Design review of a minibinder against a Lachnospiraceae DUF4325 domain-containing protein

The target was a DUF4325 domain-containing protein from Lachnospiraceae, or possibly one domain of it: MTIKLKSFVNDAASKTNGLKLKIKLDAALYKKENISVDFEGINKYAFPFFNHSFVLLATPYGFQEIEQIEFLNISEDGMVIYKESMENAKFISELDEKQKRDVERIVNSIFDEK

The starting binder was: MSFLFLERREVIREVFKDFRELLREFFENGESEEEFRDIVETFRDIREYFSESSDPSLYRLFRNYFREFLELIQEEDYQ

Backbone model:
């Protein structure tokens, strides 16, 4: 089945739009259909979109299944952001609680303004 | 890899890959305070480099990556 993004979102850049796609993907994955997502007409891409769609589904369905989803008409920018969001999620999924706290400390220290 | 040679997409890809690799090394090497400091200072320098860039979209992408990174870490116990 092909899910055309432009029919229900105007960009691939927000958490809200990511969650809208997540709902449609979840329904299609539950039916075990071959899925294509069509990005025609989508010109803005950002991490919140992918982190609140494909990444959120990787927990219940697994990264291997989510990575089988085909993309149509996605730009190189969109593909880079998607791939980085998934690699990020895979990395985080391998961490124990102590390691997660260490990463929190590191990231907060990178942006510490005081 | 030097940031001077790469297109914007490639800079972002390499910077974030390097962050994950440095974290893996930090964990493998026993989480020393020296490595903690080295990672922080490295990415503070990269942050400053992007904040001084004439292209504000690069700094926004850098900042958004780390903000989303924290959100994923903090959501490990779903409701």

All structures and outcomes here came from computed predictions, not from measurements.

Round 1 tried L61->Y + F69->Q + I73->F + Y78->L in the binder. L61 had touched target F47, F69 target N88, F91, I92 and V103, and I73 target I92, K100, V103 and E104, while Y78 had no steady partner. The variant scored below the start. Q69 kept only target N88, F73 kept only I92, and Y61 hardly reached F47. Lost hydrophobic packing probably explained the drop.

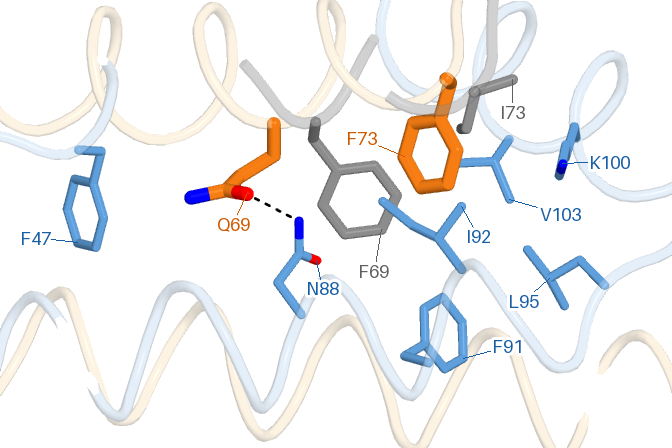
I73->F and F69->Q, with old side chains gray, new ones orange, and target residues, including N88, I92 and V103, blue. In every panel, a dashed line is a polar contact in that particular model; the text counts only contacts that most of the models share.

Round 2 made the single change L72->H, where leucine had rested on target I92. The model judged it more likely to bind, and it became the best design so far. H72 touched target A89 as well as I92, and binder F19 gained target I110. A ring seemed to cover this patch more fully.

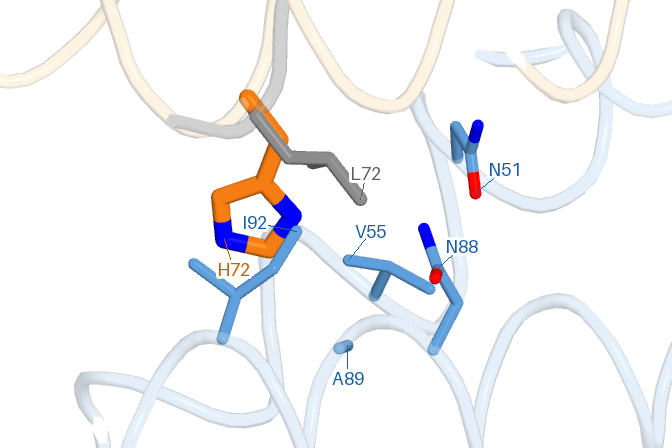
L72->H beside target N88, A89 and I92.

Round 3 combined R20->K + E68->S + F69->W + E76->A. R20 and E76 had formed salt bridges with target E84 and K100, respectively. E68 had touched target F47 and P48, and F69 the target patch around F91. This set scored lower and was dropped. W69 kept the same partners and S68 hydrogen-bonded to target N51, but both salt bridges disappeared and binder F19 lost target V107 and I110. Any of these losses could have mattered.

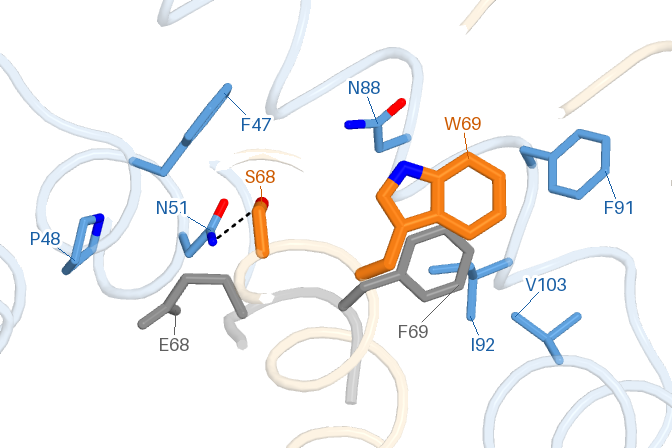
F69->W and E68->S with target F47, N51, F91 and I92.

Round 4 introduced E68->S + H72->F + D77->E + Y78->F. E68 had lain against target F47 and P48, and H72 against target A89 and I92; tail residues D77 and Y78 had made no lasting contact. The result scored above the best design so far and replaced it. F72 added target N51, V55 and N88, and F78 settled on target N51, H52, V55 and L56. E77 formed a salt bridge with target K15, and S68 a hydrogen bond with target N51. The enlarged interface was the likely benefit, though no single change could be credited.

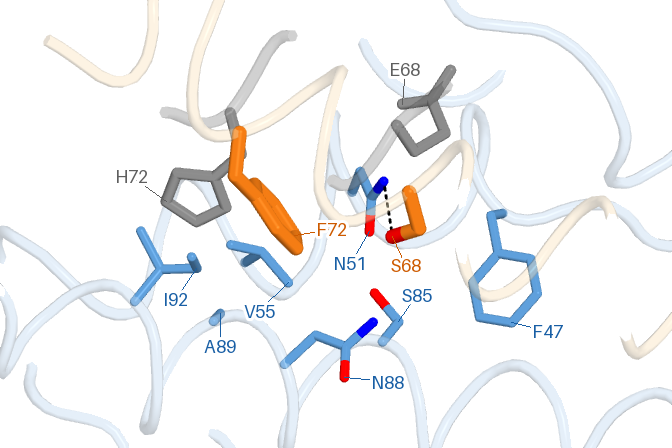
H72->F and E68->S near target N51, V55, A89 and I92.

Round 5 paired F36->A + Y65->F. F36 had touched target R105 and I106, while Y65 had contacted target F47 and E84 and hydrogen-bonded to N88. Binding was predicted to be more likely, so both changes were carried forward. A36 retained target I106, and F65 retained F47 and N88 without the hydrogen bond. Binder F16 gained target F47, and binder F19 regained target V107. Since the changed residues themselves lost contacts, the benefit may have come from better seating of the binder's first helix.

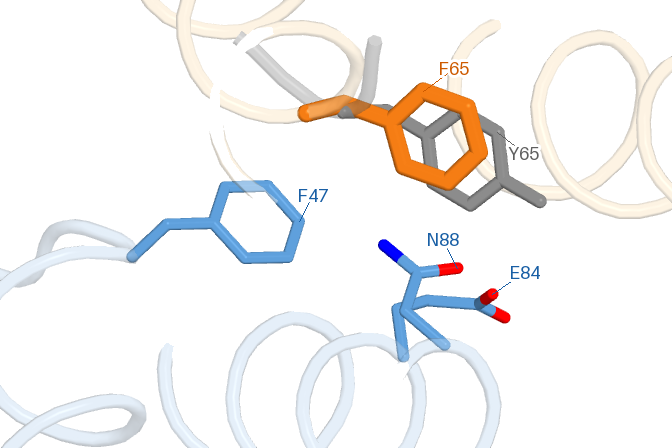
Y65->F among target F47, E84 and N88.

Round 6 tested F19->Y + F27->Y + Y59->V + Q74->F. F19 had covered target I106, V107 and I110, and F27 target L95, Q99, D102 and V103. Y59 had grazed target F111, and Q74 had hydrogen-bonded to target E104. The variant scored far below the best design so far. It could not be placed reliably, so the cause was uncertain, although burying new hydroxyls against hydrophobic residues could have been costly.

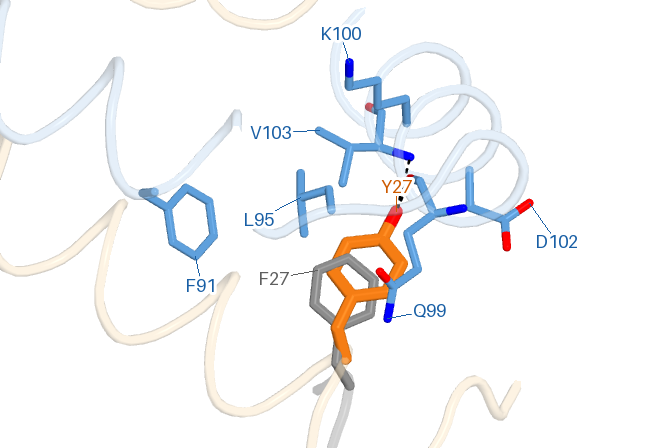
F27->Y with target L95, Q99, D102 and V103.

Round 7 changed only R47->K, where arginine had hydrogen-bonded to the backbone of target I110 and leaned on F111. The two designs scored about level, and R47 stayed. Lysine made the same contacts, suggesting that either long, positive side chain could serve.

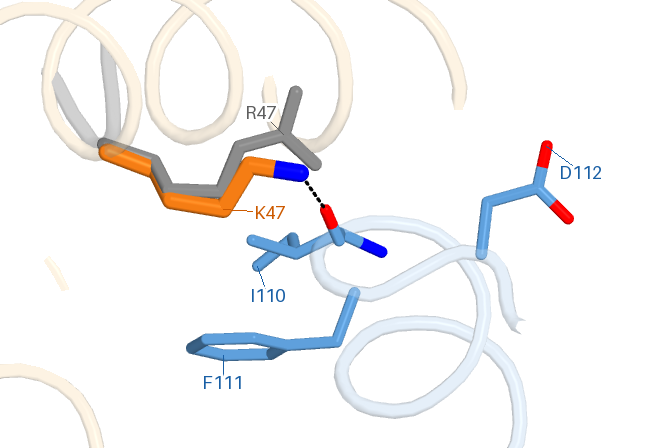
R47->K beside target I110, F111 and D112.

Round 8 brought V40->W + F65->V + F72->M + I73->D. V40 had met target I106 and S109, F65 target F47 and N88, F72 the target surface around V55 and I92, and I73 target I92, K100, V103 and E104. By the model, binding became far less likely. D73 lost its packing and sat near the like charge of target E104. W40 lost target I106, V65 lost N88, and M72 lost N51 and I92. Repulsion and thinner packing probably both contributed.

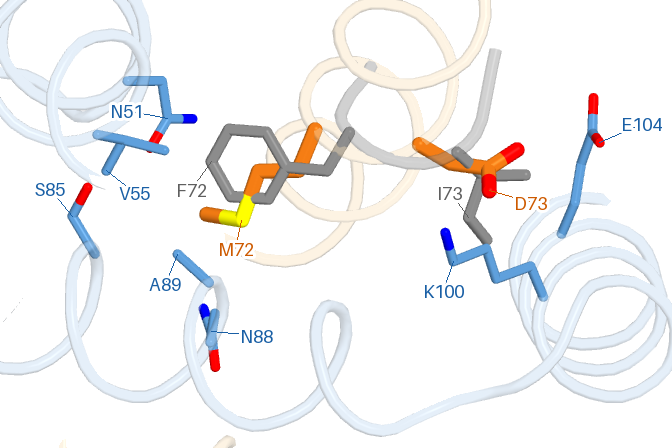
F72->M and I73->D near target V55, N88, K100 and E104.

Round 9 applied R24->L + F27->S + R63->F + F65->H. On the target, R24 had touched F91, F27 the patch from L95 to V103, R63 had touched F111, and F65 both F47 and N88. This design scored far lower. F63 kept target F111 and H65 hydrogen-bonded to target E84 and N88, but L24 only brushed F91 and S27 only brushed Q99. The new polar bonds apparently could not make up for the lost packing.

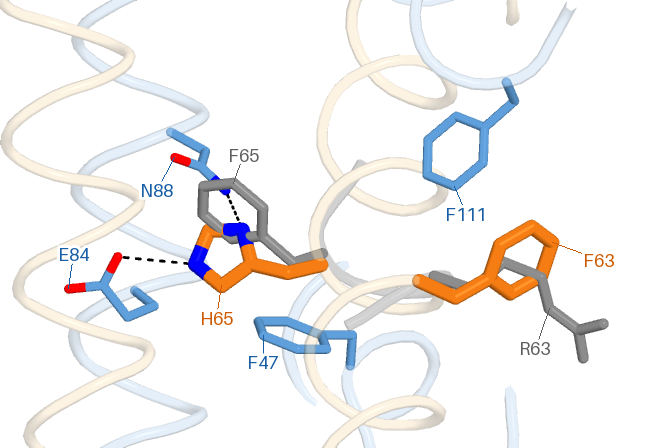
F65->H and R63->F with target F47, E84, N88 and F111.

Round 10 tried L23->M + F65->L + S68->H + F72->K. L23 had contacted target F91 and V103, F65 target F47 and N88, S68 target N51, and F72 target residues including V55, A89 and I92. The prediction was that binding would be much less likely. No dependable arrangement emerged; putting a charge on the largely nonpolar site of F72 was one plausible cause.

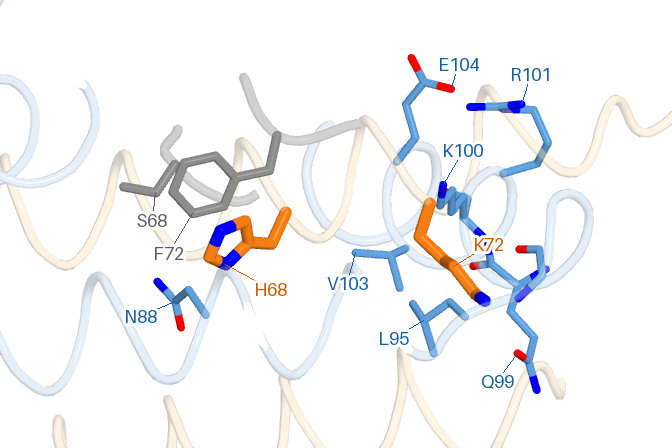
F72->K and S68->H, overlaid on the earlier design's pose, with target N88, L95, K100 and V103.

Round 11 made N64->F + E77->D, where N64 had touched target F47 and E77 target L56. The pair scored below the best design so far. F64 stayed on target F47, D77 exchanged L56 for a salt bridge with target K15, and binder F16 lost F47. The new ring may have displaced F16, or the shorter acid may have packed less well.

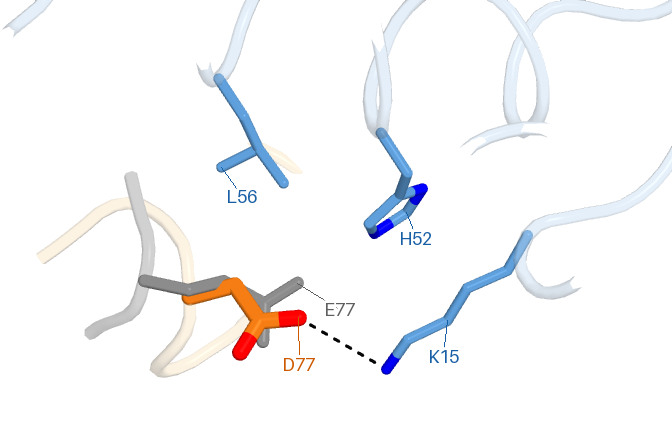
E77->D near target K15, H52 and L56.

Round 12 combined F26->L + F66->H + L70->Y + E71->Q. F26 had lain on target D102 and I106, F66 on target V107, I110 and F111, and L70 on target E104 and V107; E71 had hydrogen-bonded to target N51. The variant scored far lower. Its placement was too uncertain to read contacts from, but polar histidine plausibly suited the hydrophobic surroundings of F66 poorly.

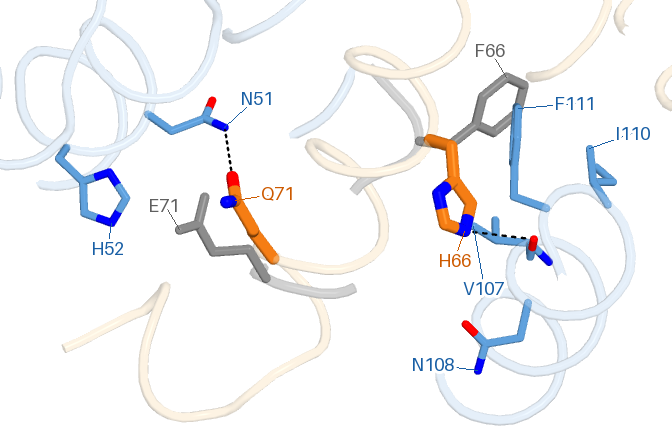
F66->H and E71->Q with target N51, V107, I110 and F111.

Round 13 tested F19->Y + L61->T. F19 had touched target I106, V107 and I110, and L61 target F47 and I81. The model found this version less likely to bind. Y19 kept only target I106 and T61 only F47, suggesting that one or both sites preferred a nonpolar side chain.

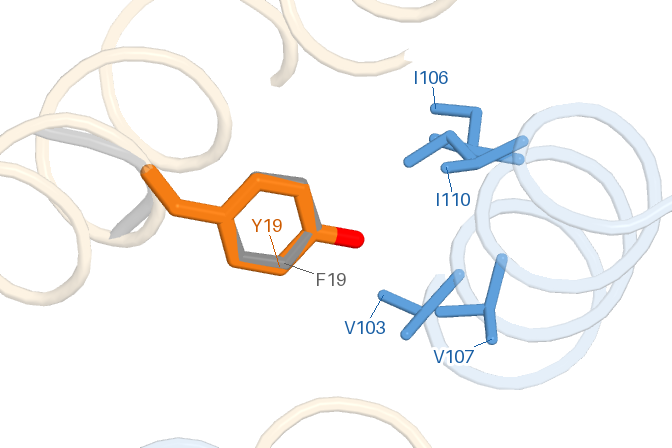
F19->Y against target I106, V107 and I110.

Round 14 paired F26->Y + R47->K. F26 had rested on target D102 and I106, and R47 on target I110 and F111. The design scored below the best so far. Y26 added a hydrogen bond to target D102 and K47 a salt bridge to target E113, while binder N64 lost target F47. These contacts did not readily explain the drop. Because R47->K alone had been neutral, the tyrosine was the likelier cause.

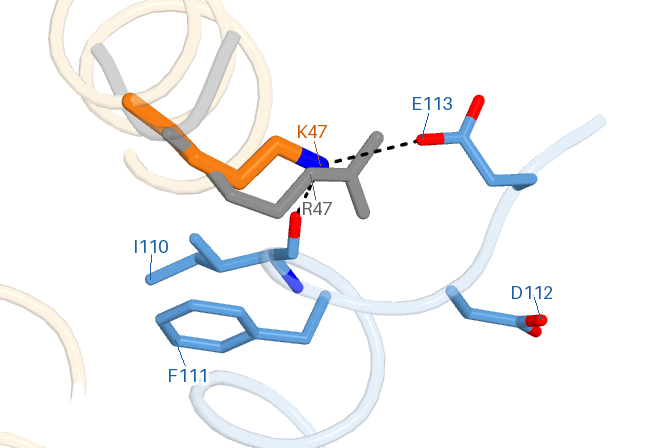
R47->K beside target I110, F111 and E113.

Round 15 introduced R20->I + F27->L + F69->Q + E71->Q. R20 had bonded to target E84 and N88, and E71 to target N51; F27 and F69 had both met target V103 and its neighbors. Predicted binding became far less likely. The model gave no trustworthy complex, perhaps because aromatic packing and a salt bridge were removed together.

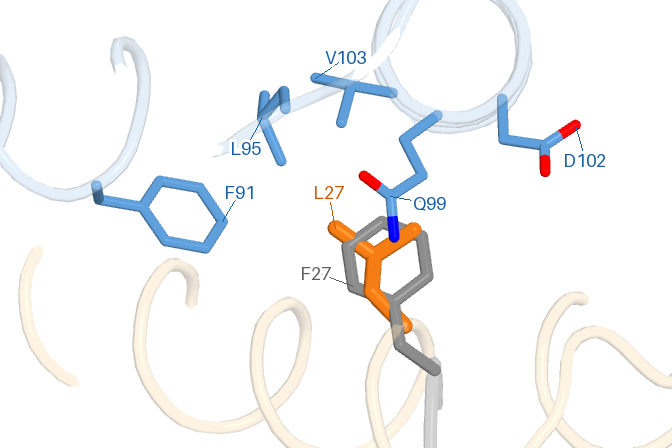
F27->L near target L95, Q99 and V103.

Round 16 made L23->F + F65->W. L23 had touched target F91 and V103, and F65 target F47 and N88. The result scored lower. F23 also reached target I106, and W65 hydrogen-bonded to target E84 and N88, but binder F16, F19 and L61 lost target F47, I106 and I81, respectively. The larger rings may have crowded their neighbors.

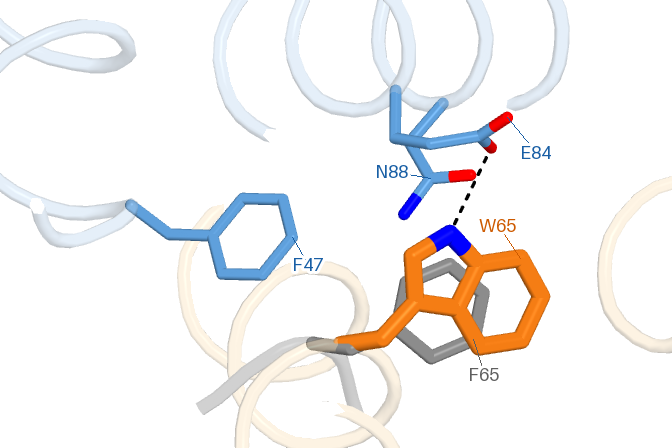
F65->W among target F47, E84 and N88.

Round 17 applied F27->K + I39->L + R63->H + F78->M. F27 had covered the target patch around L95, and F78 the one around V55; I39 had skimmed target I106, and R63 had touched target F111. This variant scored far below the best design so far. No reliable pose was found, and losing the rings at either end of the interface was a possible reason.

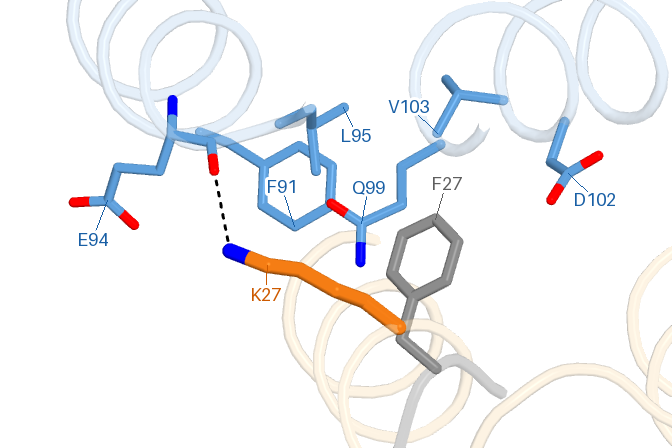
F27->K with target L95, Q99, D102 and V103.

Round 18 tried I73->V + F78->H. I73 had contacted target I92, K100, V103 and E104, and F78 target N51, H52, V55 and L56. The model rated it far less likely to bind. V73 kept all those partners and added a backbone hydrogen bond to target R101, whereas H78 held no steady contact. That pointed to the loss of F78, although neither change was tested alone.

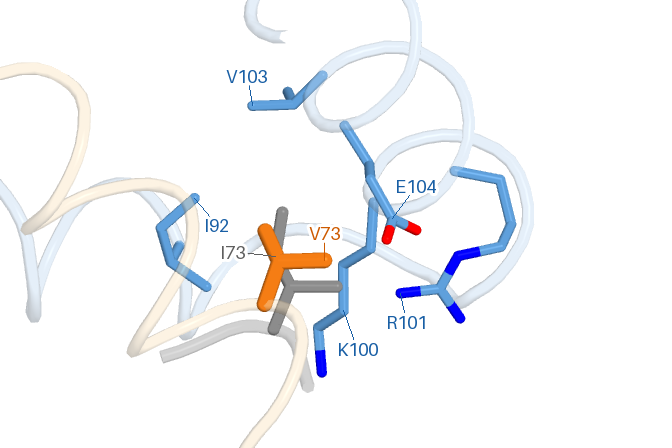
I73->V beside target I92, K100, R101 and E104.

The best design overall came from round 5 and scored far above the start, with a confidently predicted interface. It carried F36->A + Y65->F + E68->S + L72->F + D77->E + Y78->F: MSFLFLERREVIREVFKDFRELLREFFENGESEEEARDIVETFRDIREYFSESSDPSLYRLFRNFFRSFLEFIQEEEFQ

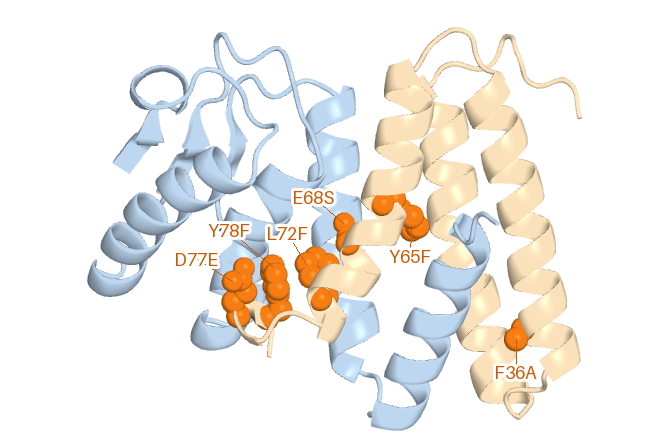
The final complex, with the target pale blue, the binder pale orange and side chains that differ from the start as orange spheres.

The predictions favored a broad hydrophobic face rich in phenylalanine. Binder F19, F26 and F66 covered the target stretch from I106 to F111, while L23, F27, F69 and I73 gathered around target F91, I92, L95 and V103. Binder F16, L61 and F65 surrounded target F47, and F72 and F78 extended the interface to target N51 and V55. Polar support came from binder R9 pairing with target E76 and D77, R20 with target E84, and S68 and E71 with target N51. Binder position 47 accepted arginine or lysine, and position 36 did not need a ring.

The predictions disfavored designs with tyrosine at binder positions 19, 26 or 27, smaller or polar replacements for F27, F66, F69, F72 or F78, tryptophan at 65 or 69, or an acid at 73 facing target E104. Most of these changes were tested in groups, so each preference remained an inference. Across the rounds, extra hydrogen bonds and salt bridges did not rescue designs that mainly gave up hydrophobic packing.